Side-chain replacements in a nanobody against a bacterial four helix bundle protein

An aspartate sits in a loop of our target, a bacterial four helix bundle protein, its negative charge set among a tyrosine, a phenylalanine and a methionine. The binder facing this mixed surface is a nanobody. Every structure and change in binding described here comes from computation, with nothing measured at the bench.

The target sequence: MNQQELEDRLIYFAADIVNFIEMLPATTAGKHFAGQLVRSGTSPALNYGEARGAESRKDFIHKNKVVLKELRESLIALKIIKIVKLIYGDQFLLNKLLKESDELVSIFVATLKSLGGK

The starting nanobody: EVQLVESGGGVVQPGGSLRLSCAASGFTISDNYMYWYRQAAGIERELIARISTSGDTAYVDSVKGRFTISRDNSENTMYLQMNSLRAEDTGLYYCAKLERDSGGRVLGFIWGQGTLVTVSS

Structure prediction before any mutation:
């Protein structure tokens, strides 16, 4: 997977997050996770886009670490939402996001290992 | 007034087919995620299929490949084509949409009355 394909994948992940948070209930927990996920779910694409323009290896690694951190936060939030059944309706989108965030976490773990293991 | 009316249920033998309809009034079906649920006797309603505002479809594994959700925006109607029916598919079938307030906040579901599907020899 090249860098453009990964960036596109992160953009689609962010779009799915934006659609998903509109399905959270207007409760204290629903508002909390909507606010947290809008930030943690969209930040990966933005930071990876900046990483592609990084002027040093150290900056590139740092931005990829931020991407990984935000993906992990998104994955955990989605897991909590599933456990407490905080969503009406579209468990299909929730399950898609759980799978995609887990896969993206694995990709960035491997990327950072490769960058630091050489 | 927002309403959903299911129709097309009936008695069918295993391996048979039925097409369910969900006629919507009081809202535009293509502006909403639309859902099919089913309920077997003594069990909670289970989500089986969804069509998104963009037309993307999703299915639970037990019906994937046998059921097809679709909509006709000019008729404001959603459909569920059910093929290769099994005894386990017997139940009440409901269409549903999210109920939202004027600020777009989710309040719950709006349900139809349901249509009965019986698969028996």
């Amino acid at each position: 997977m090249n860098q453009q394909e990964l960036e596109d994948r992160l953009i689609y992940f962010a779009a799915d997050i934006v659609n998903f948070i509109e399905m959270l209930p207007a409760t204290t927990a629903g508002k909390h996770f909507a606010g947290q996920l809008v930030r943690s779910g969209t930040s990966p694409a933005l930071n990876y886009g900046e990483a592609r323009g990084a002027e040093s290896r150290k900056d590139f690694i740092h931005k990829n670490k931020v991407v990984l951190k935000e993906l992990r936060e998104s994955l955990i939030a989605l897991k909590i939402i599933k456990i407490v059944k905080l969503i009406y309706g579209d468990q299909f989108l929730l399950n898609k996001l759980l799978k995609e965030s887990d896969e993206l976490v694995s990709i960035f773990v491997a990327t950072l290992k490769s960058l630091g293991g050489k | 007034e927002v309403q959903l009316v299911e129709s097309g249920g009936g008695v069918v033998q295993p391996g048979g087919s039925l097409r369910l309809s969900c006629a919507a009034s009081g809202f535009t079906i293509s502006d909403n995620y639309m859902y099919w649920y089913r309920q077997a006797a003594g069990i909670e309603r289970e989500l089986i299929a969804r069509i998104s505002t963009s037309g993307d479809t999703a299915y639970v594994d037990s019906v994937k490949g046998r059921f097809t959700i679709s909509r006709d925006n000019s008729e404001n109607t959603m459909y569920l084509q059910m093929n290769s029916l099994r005894a386990e598919d017997t139940g009440l079938y409901y269409c549903a949409k999210l109920e939202r307030d004027s600020g777009g906040r989710v309040l719950g579901f709006i349900w139809g009355q349901g249509t009965l599907v019986t698969v028996s020899s």

Numbering runs sequentially along each chain, following no antibody scheme. The aspartate is target D90, and the binder's R50, in CDR2, forms a salt bridge with it. Binder L47, A58 and V60 gather around target F92, while CDR3 reaches target Y88 and the stretch from E22 to A26. We compare each mutant with the baseline, the best design so far.

Would L98F, in CDR3, be a gain or a loss for binding? A predicted gain. The leucine rests against target Y88, and the phenylalanine reaches target M23 as well, so the larger ring probably covers this hydrophobic patch more fully. Nearby, binder Y35 gains a hydrogen bond to target D90, while binder Y33 loses touch with that aspartate. This mutant becomes the baseline.

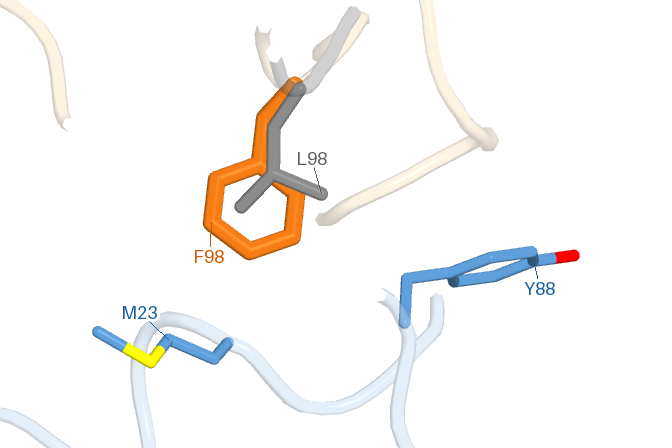
L98F beside target M23 and Y88, with the old side chain gray, the new one orange and target residues blue. In every panel, a dashed line is a polar contact in that particular model; the discussion ignores those that don't recur across predictions.

Could Y35G, in CDR1, cost the binder some of its grip? Yes, the predicted grip loosens greatly. The tyrosine lies against target D90 and hydrogen bonds to it. Glycine has no side chain for either job, and no reliable bound arrangement emerges.

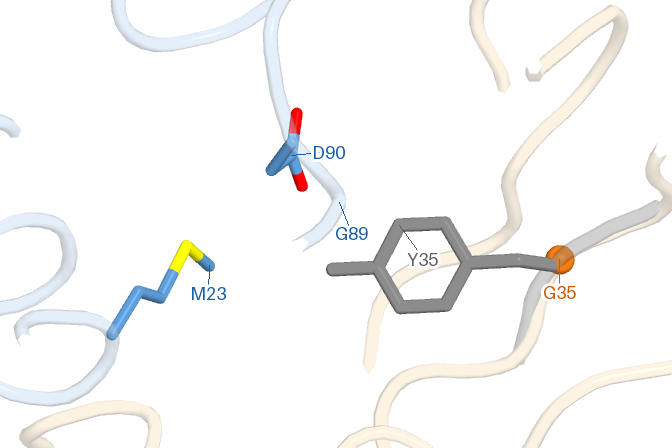
Y35G laid onto the baseline's pose, with target M23, G89 and D90.

Up, down, or flat: binding after Y35H together with Y59M in CDR2? Far down, in the prediction, and the binder's placement becomes uncertain. Histidine may be too short to reproduce the tyrosine's bond to target D90. Binder Y59 only grazes target F92, but we cannot separate the two effects.

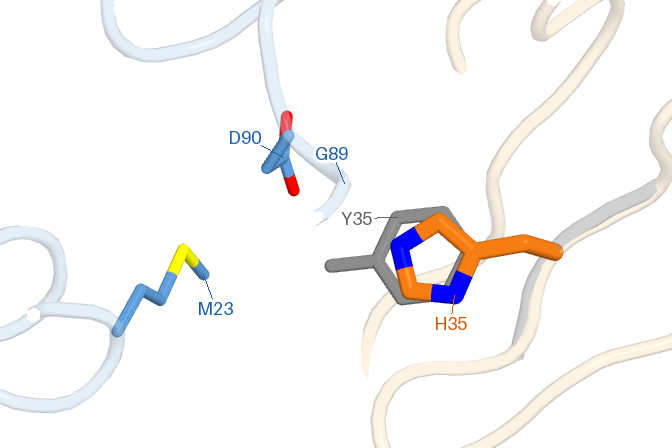
Y35H laid onto the baseline's pose, near target M23, G89 and D90.

Does pairing A58F in CDR2 with V106F in CDR3 affect binding? It seems to: predicted binding weakens sharply, leaving no dependable pose. The alanine sits against target F92, and the valine against target M23 and Y88, with a backbone hydrogen bond to target A26. Either snug position might be overcrowded by a ring.

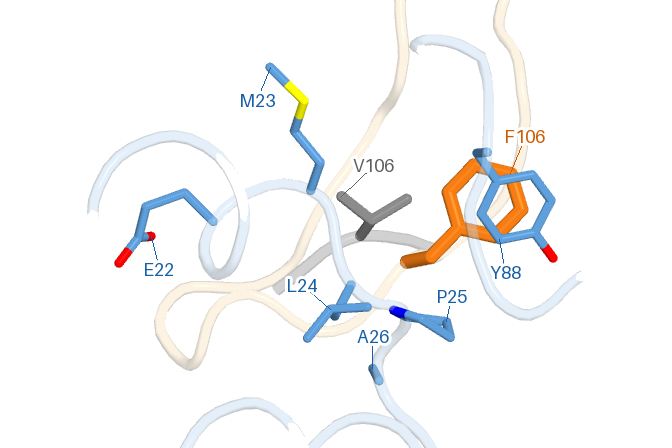
V106F laid onto the baseline's pose, with target E22 through A26 and Y88.

Would R105W, in CDR3, be a gain or a loss? A large computed gain. The arginine touches target A26 but holds its positive charge near target K31. Tryptophan spreads across target L24, P25, A26, K31 and A34, so the benefit plausibly combines relief from repulsion with a broad buried surface. Binder V106 gives up its backbone bond to target A26. We carry W105 forward in the baseline.

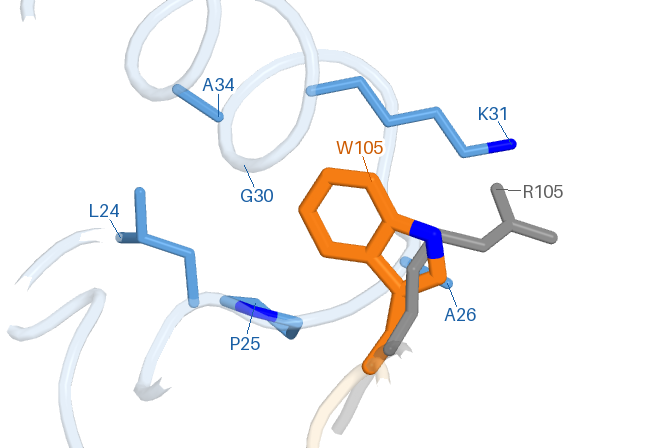
R105W among target L24, P25, A26, K31 and A34.

Could Y35W loosen the binder's hold? Yes, the modelled hold is far weaker, with no trustworthy placement. Tryptophan is aromatic too, but it is wider and lacks tyrosine's hydroxyl, so it probably cannot meet target D90 in the same way.

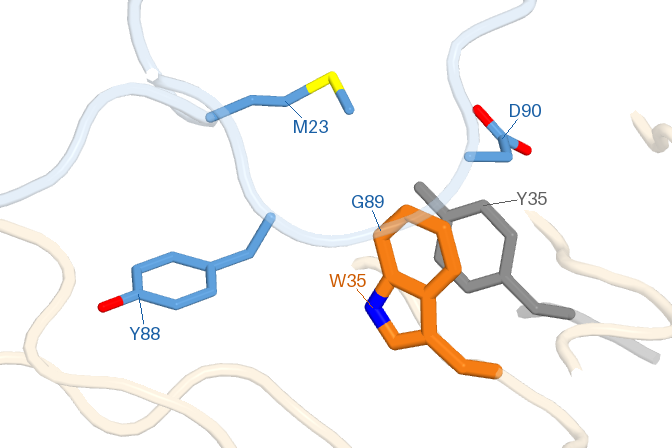
Y35W with target M23, Y88, G89 and D90.

Up, down, or flat after Y59W? Flat, by prediction. Both rings merely brush target F92, so the extra bulk apparently finds nothing to do at this edge of the interface. The baseline keeps Y59.

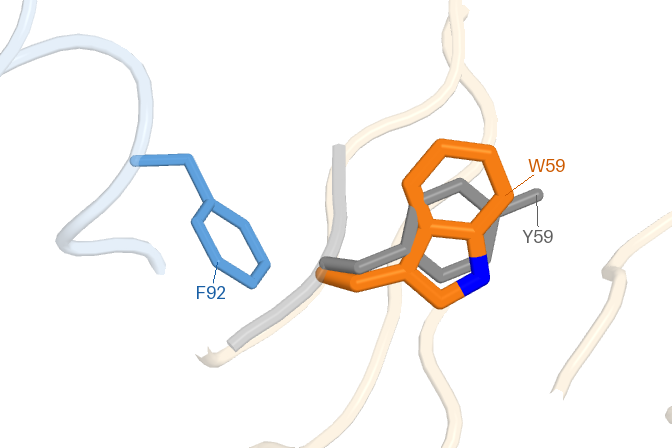
Y59W beside target F92.

Can you tell me whether V106Y affects binding? It seems to: computed binding falls steeply, and the pose is unresolved. In this baseline the valine touches target M23, and its backbone bonds to that of target L24. With the two main chains so close, there may be no room for tyrosine.

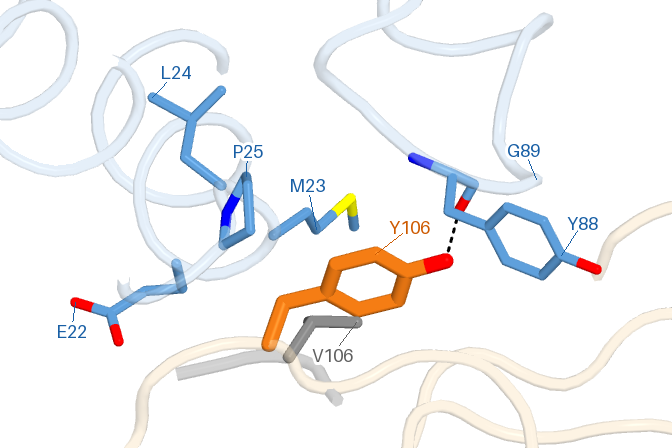
V106Y with target E22 through P25, Y88 and G89.

Would the CDR1 pair Y33W and Y35F be a gain or a loss? A predicted loss. Binder position 33 leaves target M23 to lean on target N19 and hydrogen bond to target E22. Phenylalanine at 35 still lies against target D90 but has no hydroxyl to bond with it. Either sacrifice could outweigh the new contacts.

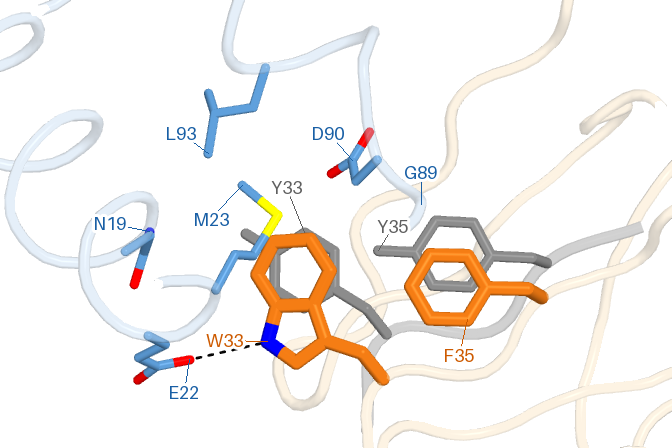
Y33W and Y35F with target N19, E22, M23 and D90.

Could G104S, in CDR3, cost the binder some grip? Yes, a great deal of its expected grip. The glycine scarcely reaches target E22 and the serine makes no lasting contact, so the contacts do not explain this. Perhaps the loop needs a backbone shape that glycine adopts more easily.

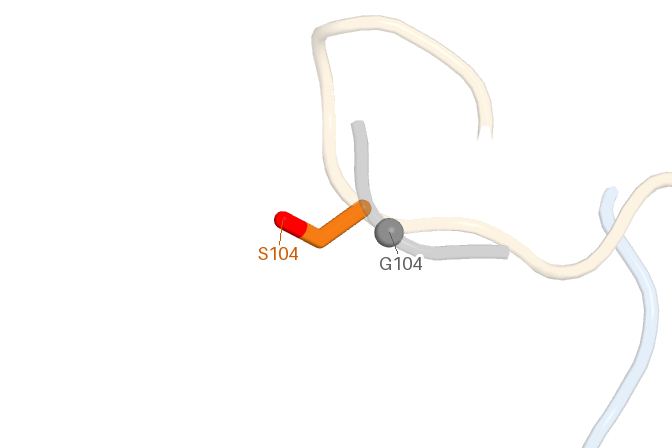
G104S, with no target residue close enough to be drawn.

Up, down, or flat: binding after W105L? Down, as modelled. Leucine keeps target P25, A26 and K31 but loses L24 and A34, and the return of binder V106's backbone bond to target A26 does not make up the difference. Both side chains are uncharged, which suggests that tryptophan's breadth matters in its own right.

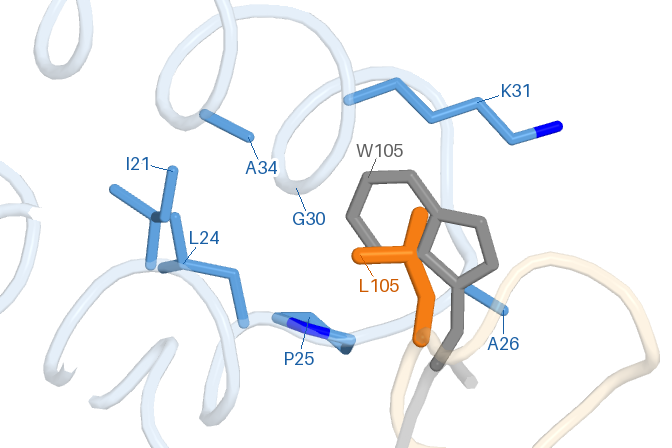
W105L among target L24, P25, A26, K31 and A34.

Does W105K with V106F affect how the binder binds? It seems to: predicted binding is much weaker, with no settled pose. Lysine removes the broad ring and puts a positive charge back near target K31, while phenylalanine adds bulk beside target M23. Both are plausible causes, and this mutant isolates neither.

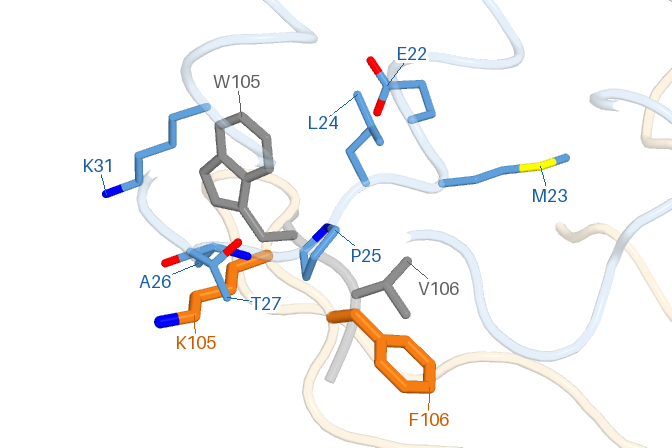
W105K and V106F laid onto the baseline's pose, with target E22 through T27 and K31.

Would R100W, in CDR3, be a gain or a loss? A heavy computed loss. The arginine hydrogen bonds to the backbone of target E22, a task suited to a long, flexible donor. A rigid tryptophan may be unable to follow that path, and the mutant cannot be placed with confidence.

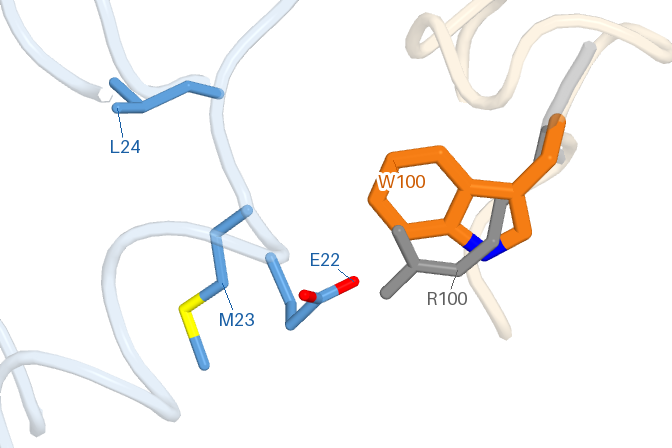
R100W laid onto the baseline's pose, with target E22, M23 and L24.

Could R100H weaken the grip? Yes, the predicted grip slackens severely, and the pose is again uncertain. Histidine can donate a hydrogen bond but probably falls short of the target's E22 backbone. Neither ring tried here stands in for arginine.

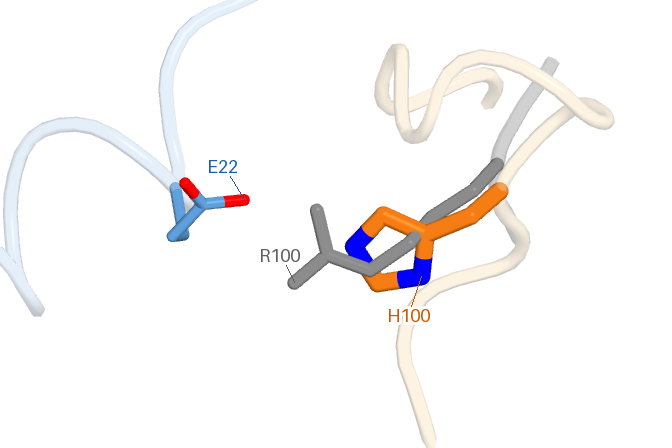
R100H laid onto the baseline's pose, beside target E22.

Up, down, or flat after Y35Q? Far down, by computation. Glutamine could in principle bond to target D90 as the tyrosine does, yet it keeps no stable contact with the target. A polar group seems to be insufficient without a ring to hold it in position.

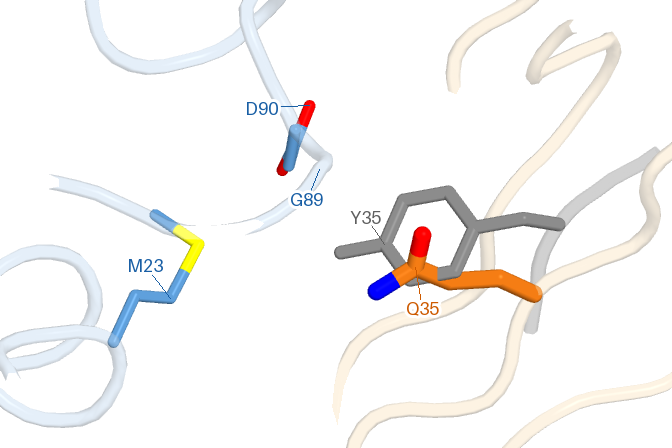
Y35Q with target M23, G89 and D90.

Can you tell me whether V106L affects binding? It seems to: modelled binding weakens greatly. Leucine keeps target M23, adds L24, P25 and Y88, and shifts the backbone bond from target L24 to A26. Binder R100 even gains packing and a salt bridge with target E22. However, binder W105 loses target L24 and P25, so leucine may be competing with its neighbor for that surface. More contacts need not mean a better fit.

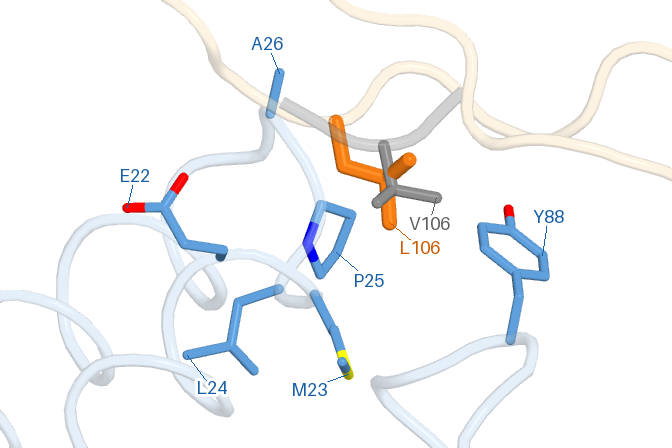
V106L with target E22 through A26 and Y88.

Would L107S with F109M, both in CDR3, be a gain or a loss? A predicted gain. The leucine has no consistent target contact, whereas the serine mutant makes a backbone hydrogen bond from this position to target Y88. At binder position 109, phenylalanine touches only target G89, and flexible methionine reaches Y88 too. The loop may settle more closely against that tyrosine, though neither replacement can take the credit alone. Both enter the baseline.

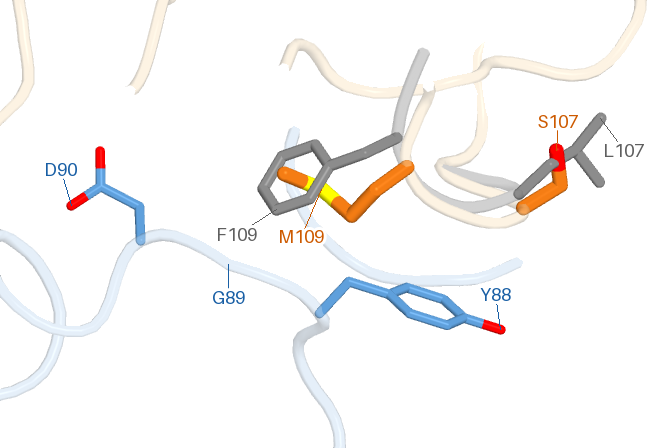
L107S and F109M with target Y88, G89 and D90.

Could F98L, restoring the starting residue, cost the binder some grip? No, the predicted grip stays about as before. Here phenylalanine touches target M23, and leucine touches both M23 and Y88. Binder Y35 gains contact with target G89, while the hydrogen bonds from binder Y35 to target D90 and from binder S107 to target Y88 disappear. The ring's earlier advantage apparently depends on its surroundings, and neither bond looks indispensable. The baseline retains F98.

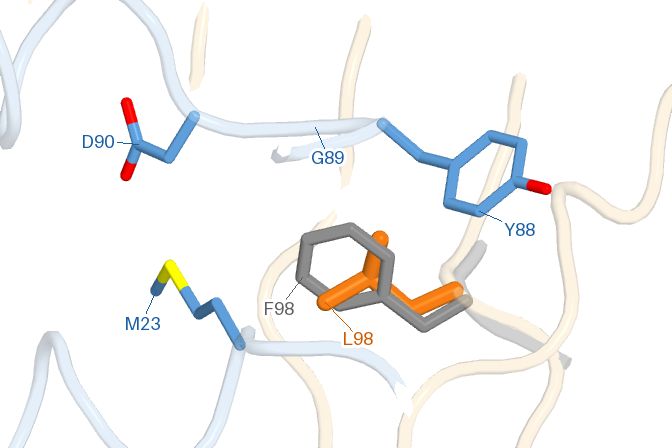
F98L with target M23, Y88, G89 and D90.

Up, down, or flat: binding after E99R, in CDR3? Flat, in the prediction. Neither side chain stays in contact with the target, which is probably why even a reversal of charge makes little difference. The baseline is unchanged.

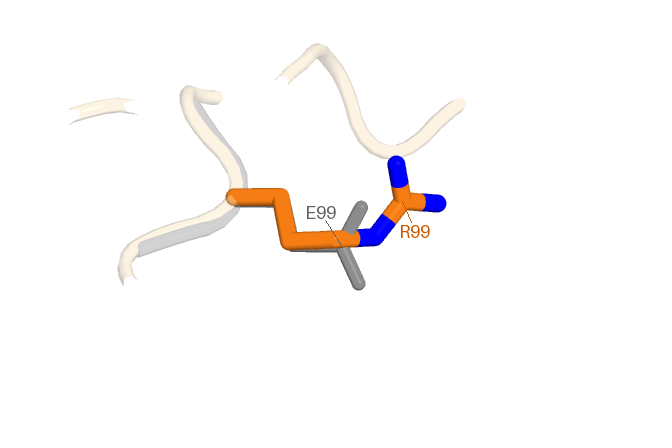
E99R, with no target residue near enough to be drawn.

The best design of the series carries L98F, R105W, L107S and F109M. It is predicted to bind far better than the starting nanobody, and its interface is modelled with confidence.

Its sequence: EVQLVESGGGVVQPGGSLRLSCAASGFTISDNYMYWYRQAAGIERELIARISTSGDTAYVDSVKGRFTISRDNSENTMYLQMNSLRAEDTGLYYCAKFERDSGGWVSGMIWGQGTLVTVSS

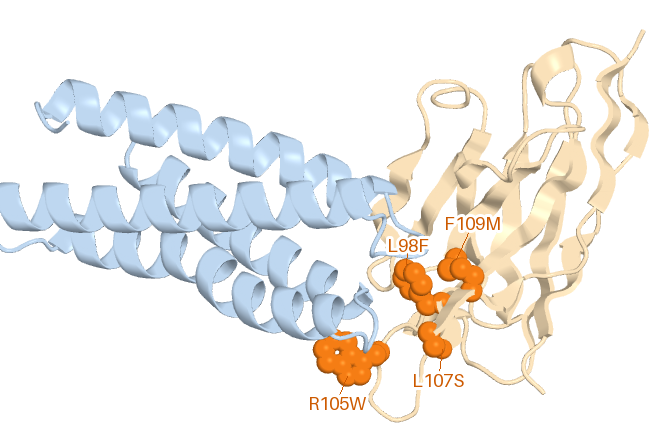
The whole final complex, with the target pale blue, the binder pale orange and side chains that differ from the start as orange spheres.

So what does this target want from a binder? The predictions favor a broad, uncharged ring at binder position 105, where tryptophan covers target L24, P25, A26, K31 and A34 and outperforms both leucine and arginine. At target D90 they favor tyrosine at binder position 35, alongside the salt bridge from binder R50, which is never varied. They favor arginine at binder position 100 to reach the backbone of target E22, glycine at 104, and a compact valine at 106.

Around target M23 and Y88, the predictions prefer binder S107 and M109 as a pair, and with those in place they accept phenylalanine or leucine at 98. Binder Y33 stays on target M23, and binder L47, A58 and V60 on target F92, though none is tested alone. Binder positions 59 and 99 each tolerate the one replacement tried there by itself. What the predictions advise against in the binder is extra bulk at 106, a positive charge facing target K31, a ring in place of R100, serine in place of G104, and exchanging Y35 for a residue that offers only part of its chemistry.